Fitting a minibinder to a PqqD family protein

How do you grip a surface that is both oily and acidic? The target here, a PqqD family protein from Thermodesulfobacteriota, presents strands where aromatic rings lie beside glutamates, with more acidic side chains in the neighboring loops. Covering a ring shelters it from water, but covering a charge is costly unless it finds a polar partner.

The target sequence: MKDTQKPIVNTTYTVEKFDDEILLYTEAGTQAVYLNDTAHTVWLLCKEDMTVGQMVQYLEQQYPEQQKLIRGDVTGALETLLENGVIGFTDED

The starting binder, a helical protein of 90 residues: SNEEEVEEGRRAFFRLLILGEYLLEYLVEEFKRGDPTARERIERIDRKRAKGIESYRAFLREEGASMSEEDRRKLEEFLRNFEEKLREIQ

In silico complex, binder last:
Amino acid sequence: MKDTQKPIVNTTYTVEKFDDEILLYTEAGTQAVYLNDTAHTVWLLCKEDMTVGQMVQYLEQQYPEQQKLIRGDVTGALETLLENGVIGFTDED
Amino acid sequence: SNEEEVEEGRRAFFRLLILGEYLLEYLVEEFKRGDPTARERIERIDRKRAKGIESYRAFLREEGASMSEEDRRKLEEFLRNFEEKLREIQ
């Protein structure tokens, strides 16, 4: 994935909590996707009309002590969301 | 009291079962990888599942409704799958 791409959230997924655990659920497919803390944060940012590069830069500013890990965490979370159909990417105009 | 409330309660209940099943599968794999938090988290989801079933049965009684045979079979299958998965961490 490229830093200029913007994720588009599949709006059939809703956030559900099961005790202290966070999942996305879609009744359309009767499936759920587990979100660890990083993936939940990334998913929330996907709703903010951000590119991948903007998400990485934003989080690097918020967590400067973890700066070297942020890109890998963000791209890993986005790959998981993409593989599960939670997000897609628009083609460039 | 009305059919719409009963149907909404049914959807919420089966959503709970689906979430619990996915979460159990995830946490059992984490347990097998040695995550020290996994066992307690599994036990919490098992208790929430059990409480959800009890609450749903109470809800149906209050509304004067009962589960269809199809829904009873779905619930029985979820319970078998849950128990089988729990045995993987014995």
């Amino acid at each position: 994935m490229k830093d200029t791409q913007k994720p588009i959230v599949n709006t059939t997924y809703t956030v559900e909590k099961f005790d202290d655990e966070i999942l996305l659920y879609t009744e359309a497919g009767t499936q759920a996707v587990y979100l660890n803390d990083t993936a939940h944060t990334v998913w929330l940012l996907c709703k903010e009309d951000m590119t991948v590069g903007q998400m990485v830069q934003y989080l690097e500013q918020q967590y400067p002590e973890q700066q070297k890990l942020i890109r890998g965490d963000v791209t890993g979370a986005l790959e998981t969301l993409l593989e599960n159909g939670v997000i897609g990417f628009t083609d460039e105009d | 009291s009305n059919e719409e409330e009963v149907e909404e309660g049914r959807r919420a209940f089966f959503r709970l079962l689906i979430l619990g099943e996915y979460l159990l599968e995830y946490l059992v794999e984490e347990f097998k990888r040695g995550d020290p938090t996994a066992r307690e988290r599994i036990e919490r989801i098992d208790r929430k599942r059990a409480k959800g079933i009890e609450s749903y049965r109470a809800f149906l009684r209050e509304e004067g409704a009962s589960m269809s045979e199809e829904d009873r079979r779905k619930l029985e299958e979820f319970l078998r799958n849950f128990e089988e998965k729990l045995r993987e961490i014995q």

All structures and binding outcomes here come from computation, not measurement. Each design is compared with the best so far, called the working design.

The first design puts phenylalanine in place of Arg49, on the binder's second helix, where the arginine only grazes the target's Phe18. The predicted verdict is neutral for binding. The new ring also just brushes Phe18, apparently covering little extra surface, and the mutation is not kept.

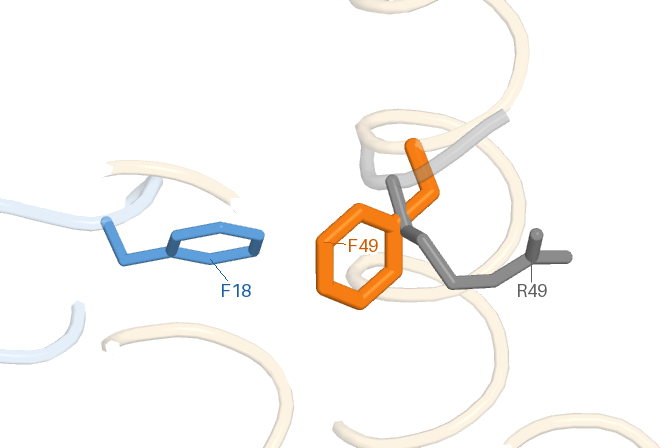
Phenylalanine in place of Arg49 near target Phe18, with the old side chain gray, the new one orange and the target's residues blue. Here and below, any dashes link polar atoms that lie close in one sampled model; only those that persist from model to model count as bonds in the text.

Next come histidine in place of Leu23 and phenylalanine in place of Tyr26, both on the binder's first helix. The leucine rests against the target's Phe18, Glu21, Leu23 and Tyr34, and the tyrosine also meets Tyr34. With these introduced, predicted affinity falls sharply. No reliable bound arrangement emerges, and either the more polar histidine or the missing hydroxyl could be responsible.

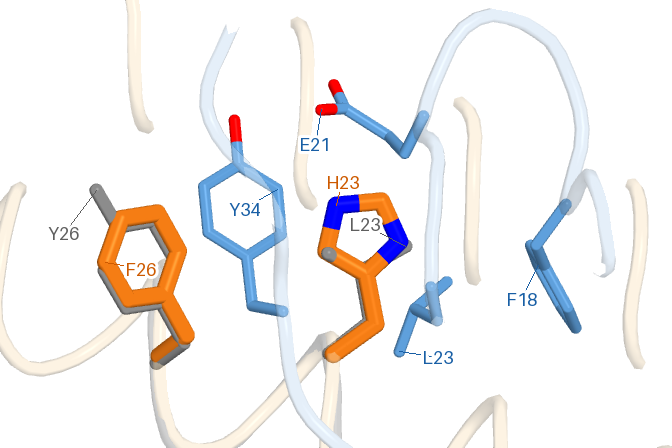
Histidine in place of Leu23 and phenylalanine in place of Tyr26, overlaid on the working design beside target Phe18, Glu21, Leu23 and Tyr34.

Another design has phenylalanine in place of Leu19, a first-helix residue nestled against the target's Glu16, Leu23 and Tyr25. Put simply, the binder is expected to stick less tightly. Its placement is uncertain, but a broad, rigid ring may fit poorly in a space that suits leucine.

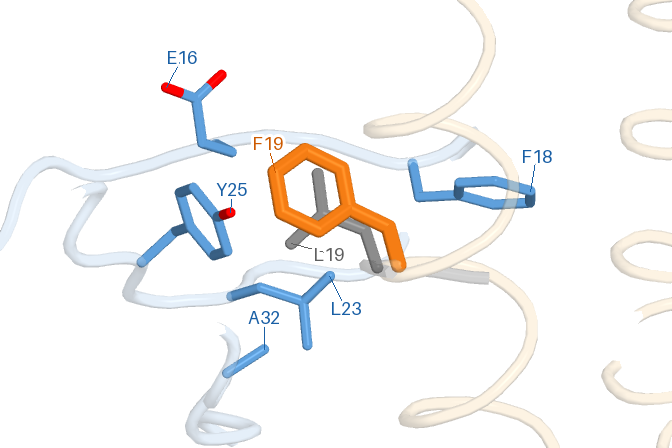
Phenylalanine in place of Leu19, with target Glu16, Phe18, Leu23, Tyr25 and Ala32.

On the second helix, tyrosine goes in place of Arg41, which forms a salt bridge with the target's Glu21 and a hydrogen bond to its Tyr34. When this mutation is applied, binding is predicted to weaken greatly. The new contacts cannot be assigned, though a likely problem is that tyrosine has no positive charge to offer the glutamate.

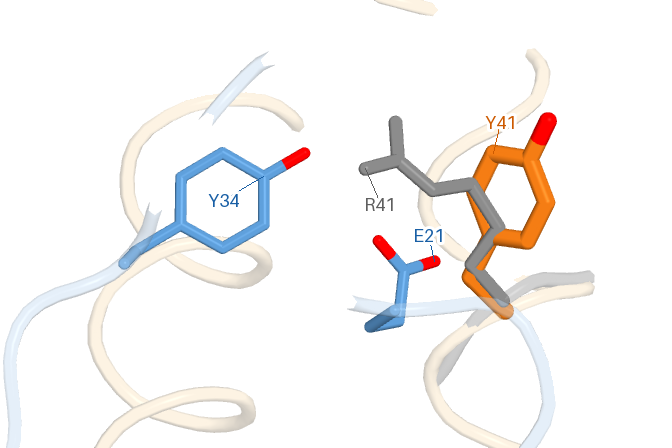
Tyrosine in place of Arg41, overlaid on the working design beside target Glu21 and Tyr34.

Valine in place of Ile18 shortens a first-helix side chain that lies against the target's Tyr25 and Thr30. By the model's reckoning, this binder is about as good as the working design. Valine reaches both partners, so the extra carbon seems dispensable. The working design keeps isoleucine.

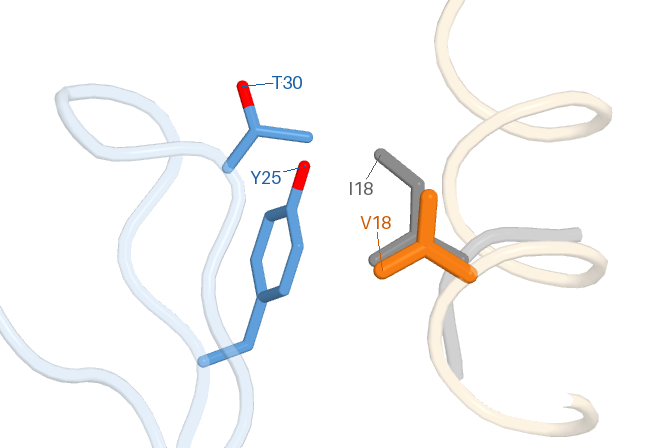
Valine in place of Ile18, with target Tyr25 and Thr30.

The next design combines glutamate in place of Arg11 with histidine in place of Lys48. The first-helix arginine just reaches the target's Glu27, while the second-helix lysine lies along its Phe18 and Asp19. This binder is a much weaker predicted hit, with no dependable position on the target. Both mutations make it more negative against an acidic surface, a plausible cause, but their effects cannot be separated.

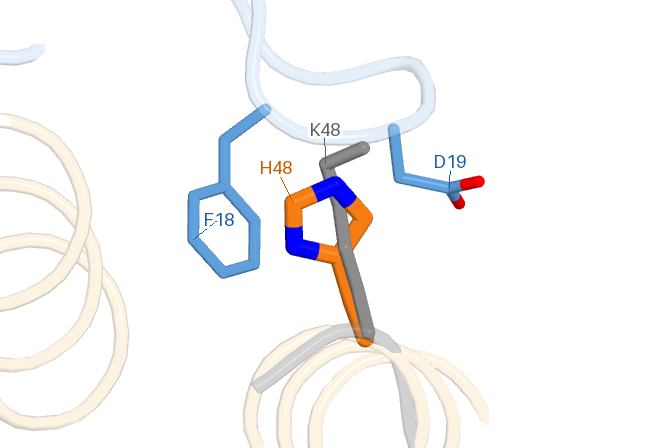
Histidine in place of Lys48, overlaid on the working design beside target Phe18 and Asp19.

Tryptophan in place of the binder's Leu23 changes the residue that meets the target's Phe18, Glu21, Leu23 and Tyr34. The computed verdict is strongly destabilizing for binding. The model finds no convincing complex, perhaps because the double ring needs more room than there is between helix and strands.

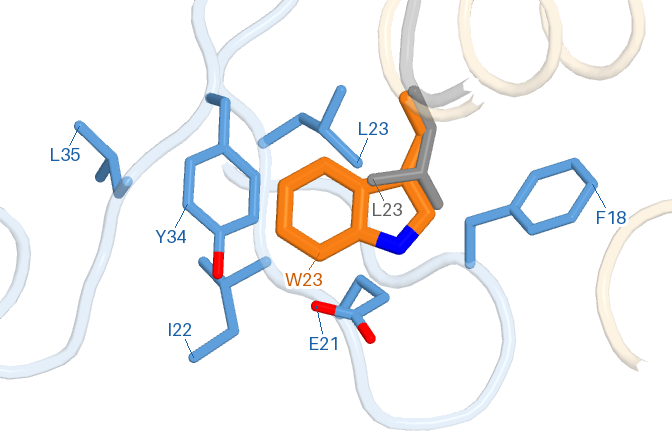
Tryptophan in place of Leu23, overlaid on the working design beside target Phe18, Glu21, Ile22, Leu23, Tyr34 and Leu35.

One position earlier, threonine goes in place of Tyr22, which leans on the target's Gln31 and Ala32. With threonine introduced, predicted affinity rises sharply, and this becomes the working design. Thr22 keeps the contact with Ala32 and trades Gln31 for the target's Leu23. Elsewhere, the binder's Leu23 loses touch with the target's Leu23, and the binder's Arg44 loses its salt bridge to target Asp19. A compact side chain may let the helix sit more comfortably on the strands, outweighing those losses.

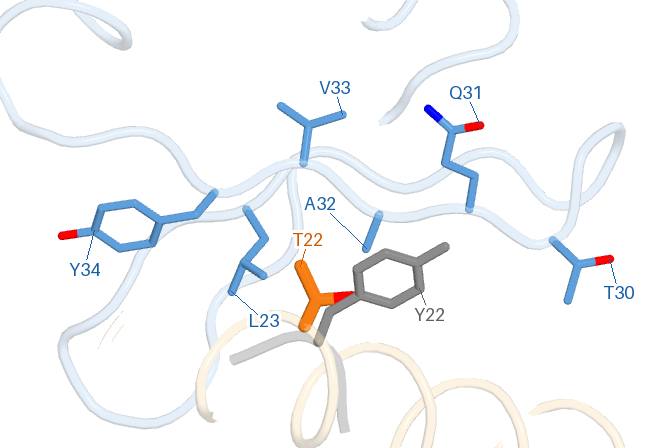
Threonine in place of Tyr22, with target Leu23, Thr30, Gln31, Ala32, Val33 and Tyr34.

On that background come valine in place of Leu19 and serine in place of Lys48. The leucine now touches the target's Glu16, Phe18, Leu23 and Tyr25, and the lysine touches Phe18. Put simply, the pair is predicted to make the binder stick far less tightly. The bound geometry is unresolved. Shorter reach at either position could explain the drop, as could the lost charge.

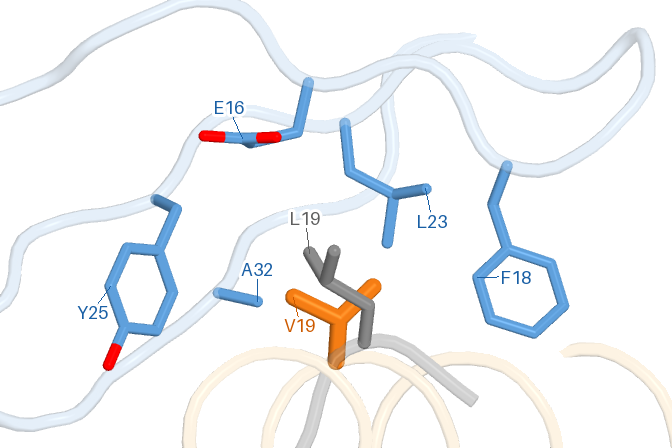
Valine in place of Leu19, overlaid on the working design beside target Glu16, Phe18, Leu23, Tyr25 and Ala32.

Arginine in place of Lys74 alters the binder's third helix, at a position with no consistent target contact. When it is applied, modelled binding persists essentially unchanged. Arginine finds no lasting partner either and preserves the charge, which probably explains the result. Lysine stays.

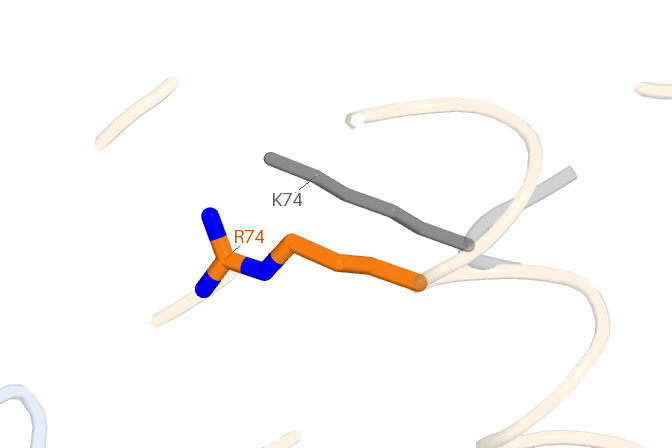
Arginine in place of Lys74, with no target residue near enough to show.

The following design has alanine in place of the binder's Leu23 and valine in place of Arg49. Here the leucine contacts the target's Phe18, Glu21 and Tyr34, while the arginine has no regular partner across the interface. By the model's reckoning, this is a stronger binder, and both mutations join Thr22 in the working design.

Ala23 only skims the target's Leu23 and Tyr34, and Val49 settles against its Phe18. The binder's Leu27 now meets target Glu21, and its Arg44 lies against target Asp19, restoring that salt bridge. A smaller residue at 23 may let its neighbors approach, while valine adds nonpolar contact, but neither mutation can take sole credit.

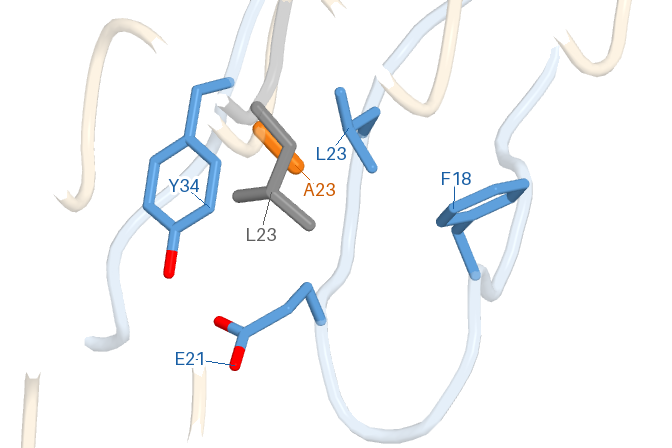
Alanine in place of binder Leu23, with target Phe18, Glu21, Leu23 and Tyr34.

Now leucine goes in place of Ile18, and histidine in place of Arg41. The isoleucine touches the target's Tyr25, Thr30 and Gln31, and the arginine still holds its Glu21 and Tyr34. The result is a far weaker computed hit, and the model cannot place it reliably. Losing arginine's polar bonds is a likely cause, although leucine's different branching may contribute.

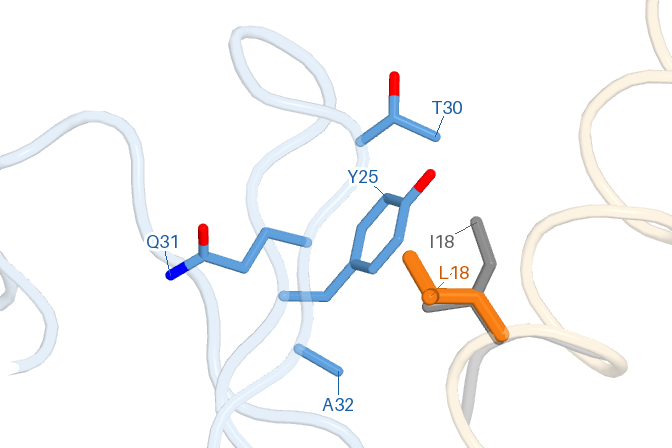
Leucine in place of Ile18, overlaid on the working design beside target Tyr25, Thr30, Gln31 and Ala32.

Valine in place of Lys48 is a single mutation at a residue lying against the target's Phe18 and Asp19. The predicted verdict is heavily destabilizing for binding, with no trustworthy complex to inspect. Lysine can lay its long carbon chain on a ring while holding a positive charge near an acid, and valine probably falls short on both reach and charge.

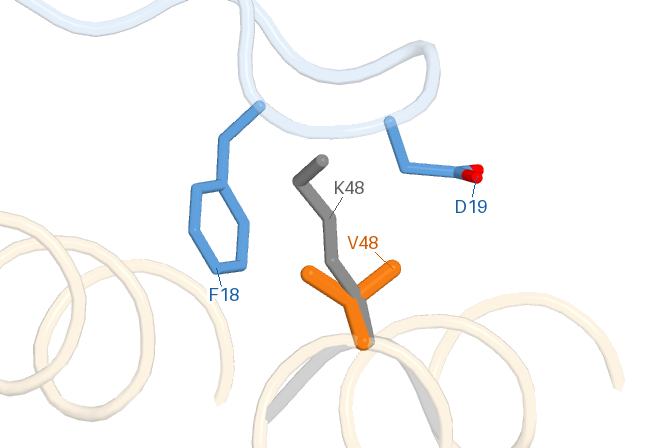
Valine in place of Lys48, overlaid on the working design beside target Phe18 and Asp19.

Tyrosine in place of Arg41 returns on the current background, where the arginine has the same bonds to target Glu21 and Tyr34. With it introduced, computed affinity falls steeply. The binder again lacks a well-defined position, suggesting that the gains elsewhere cannot substitute for this arginine.

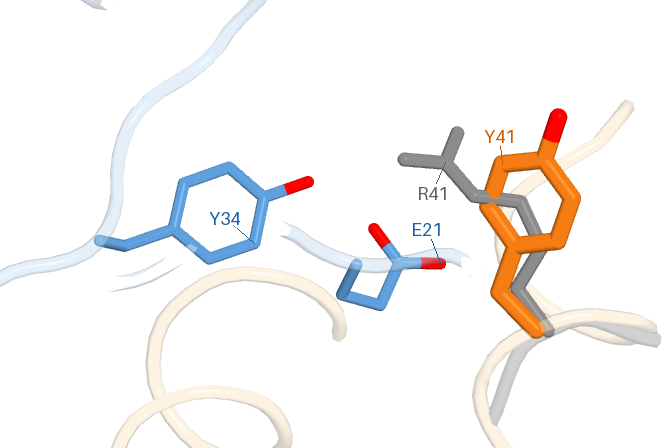
Tyrosine in place of Arg41, overlaid on the current working design beside target Glu21 and Tyr34.

Histidine in place of Arg41, this time alone, alters the same link to the target's Glu21 and Tyr34. Put simply, the binder is expected to stick much less tightly. His41 scarcely reaches Glu21, and both of arginine's bonds are gone. The binder's Arg44 gains a salt bridge to target Asp20, but that does not compensate. Histidine is probably too short and too seldom charged for this position.

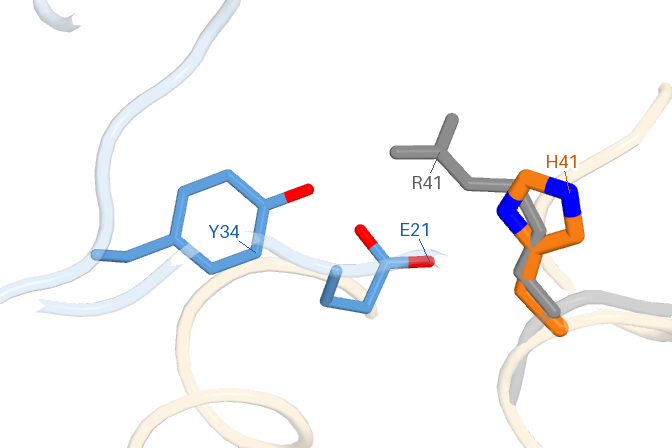
Histidine in place of Arg41, with target Glu21 and Tyr34.

Alanine in place of Val49 trims a side chain resting on the target's Phe18. When it is applied, predicted binding holds about steady, and valine is retained. Ala49 only brushes the ring. The binder's Ala23 gains contact with target Glu21 and Tyr34, while its Arg15 loses a salt bridge to target Glu16. Valine's packing thus seems optional, which hints, without proving it, that Ala23 mattered more in the earlier pair.

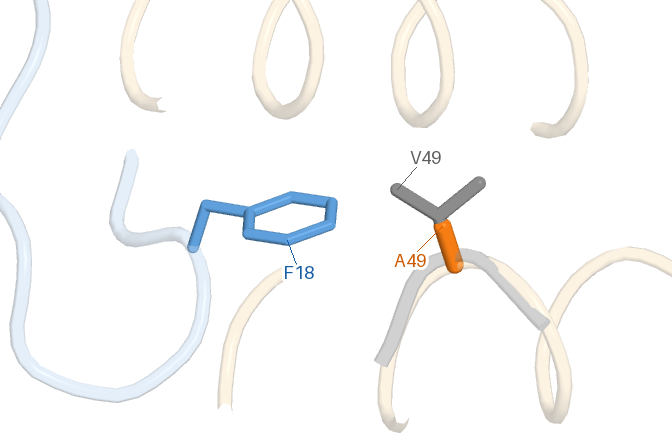
Alanine in place of Val49, with target Phe18.

Leucine in place of Lys48 puts a nonpolar side chain where lysine meets the target's Phe18 and Asp19. By the model's reckoning, this is a far weaker binder, and its contacts remain uncertain. Leucine is longer than valine yet also fares badly, so oily bulk appears to be no substitute for lysine's flexible chain and charged tip.

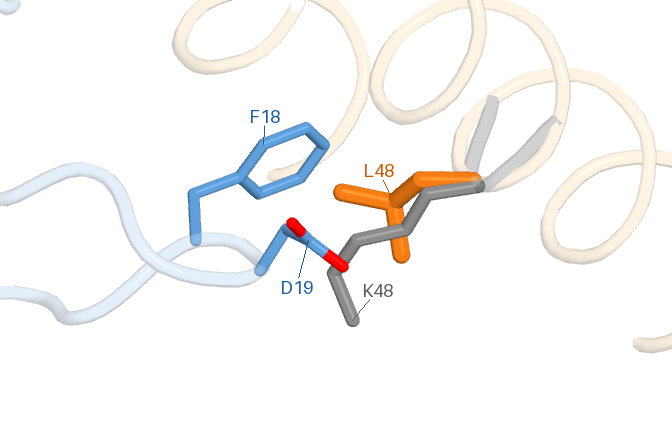
Leucine in place of Lys48, overlaid on the working design beside target Phe18 and Asp19.

The best design overall carries threonine in place of Tyr22, alanine in place of Leu23 and valine in place of Arg49. It is predicted to bind far better than the start, with a confidently modelled interface.

Its sequence: SNEEEVEEGRRAFFRLLILGETALEYLVEEFKRGDPTARERIERIDRKVAKGIESYRAFLREEGASMSEEDRRKLEEFLRNFEEKLREIQ

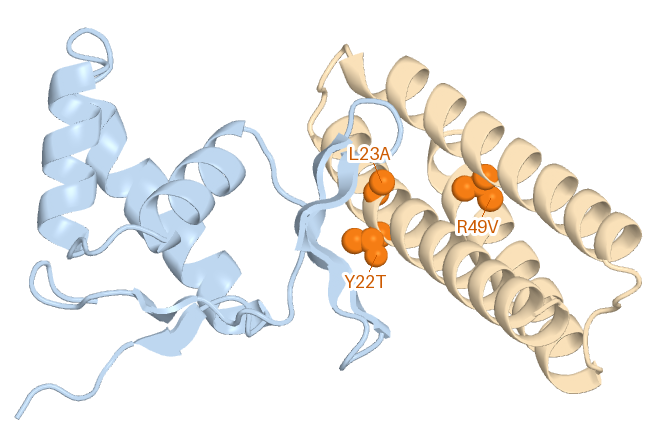
The whole final complex, with the target pale blue, the binder pale orange and side chains that differ from the start as orange spheres.

The predictions favor a binder whose first helix covers the target's strands with moderately sized nonpolar side chains. Binder Leu16 and Leu19 meet target Phe18, with Leu19 also spanning target Glu16, Leu23 and Tyr25. Isoleucine or valine serves at binder position 18, and the binder's Tyr26 and Leu27 rest on target Tyr34 and Glu21, respectively. Between these groups, small residues are favored: threonine at 22, against the target's Leu23, Ala32 and Val33, and alanine at 23, at least alongside valine or alanine at the tolerant position 49.

Around that patch, the predictions favor long, positive side chains. The clearest cases are binder Arg41, bonded to target Glu21 and Tyr34, and binder Lys48, across target Phe18 and Asp19. The binder's Arg11, Arg15 and Arg44 add salt bridges to the target's Glu27, Glu16 and Asp19, respectively. By these predictions, the things to avoid are bulky rings at binder positions 19, 22 and 23, and any loss of reach or positive charge at 41 and 48.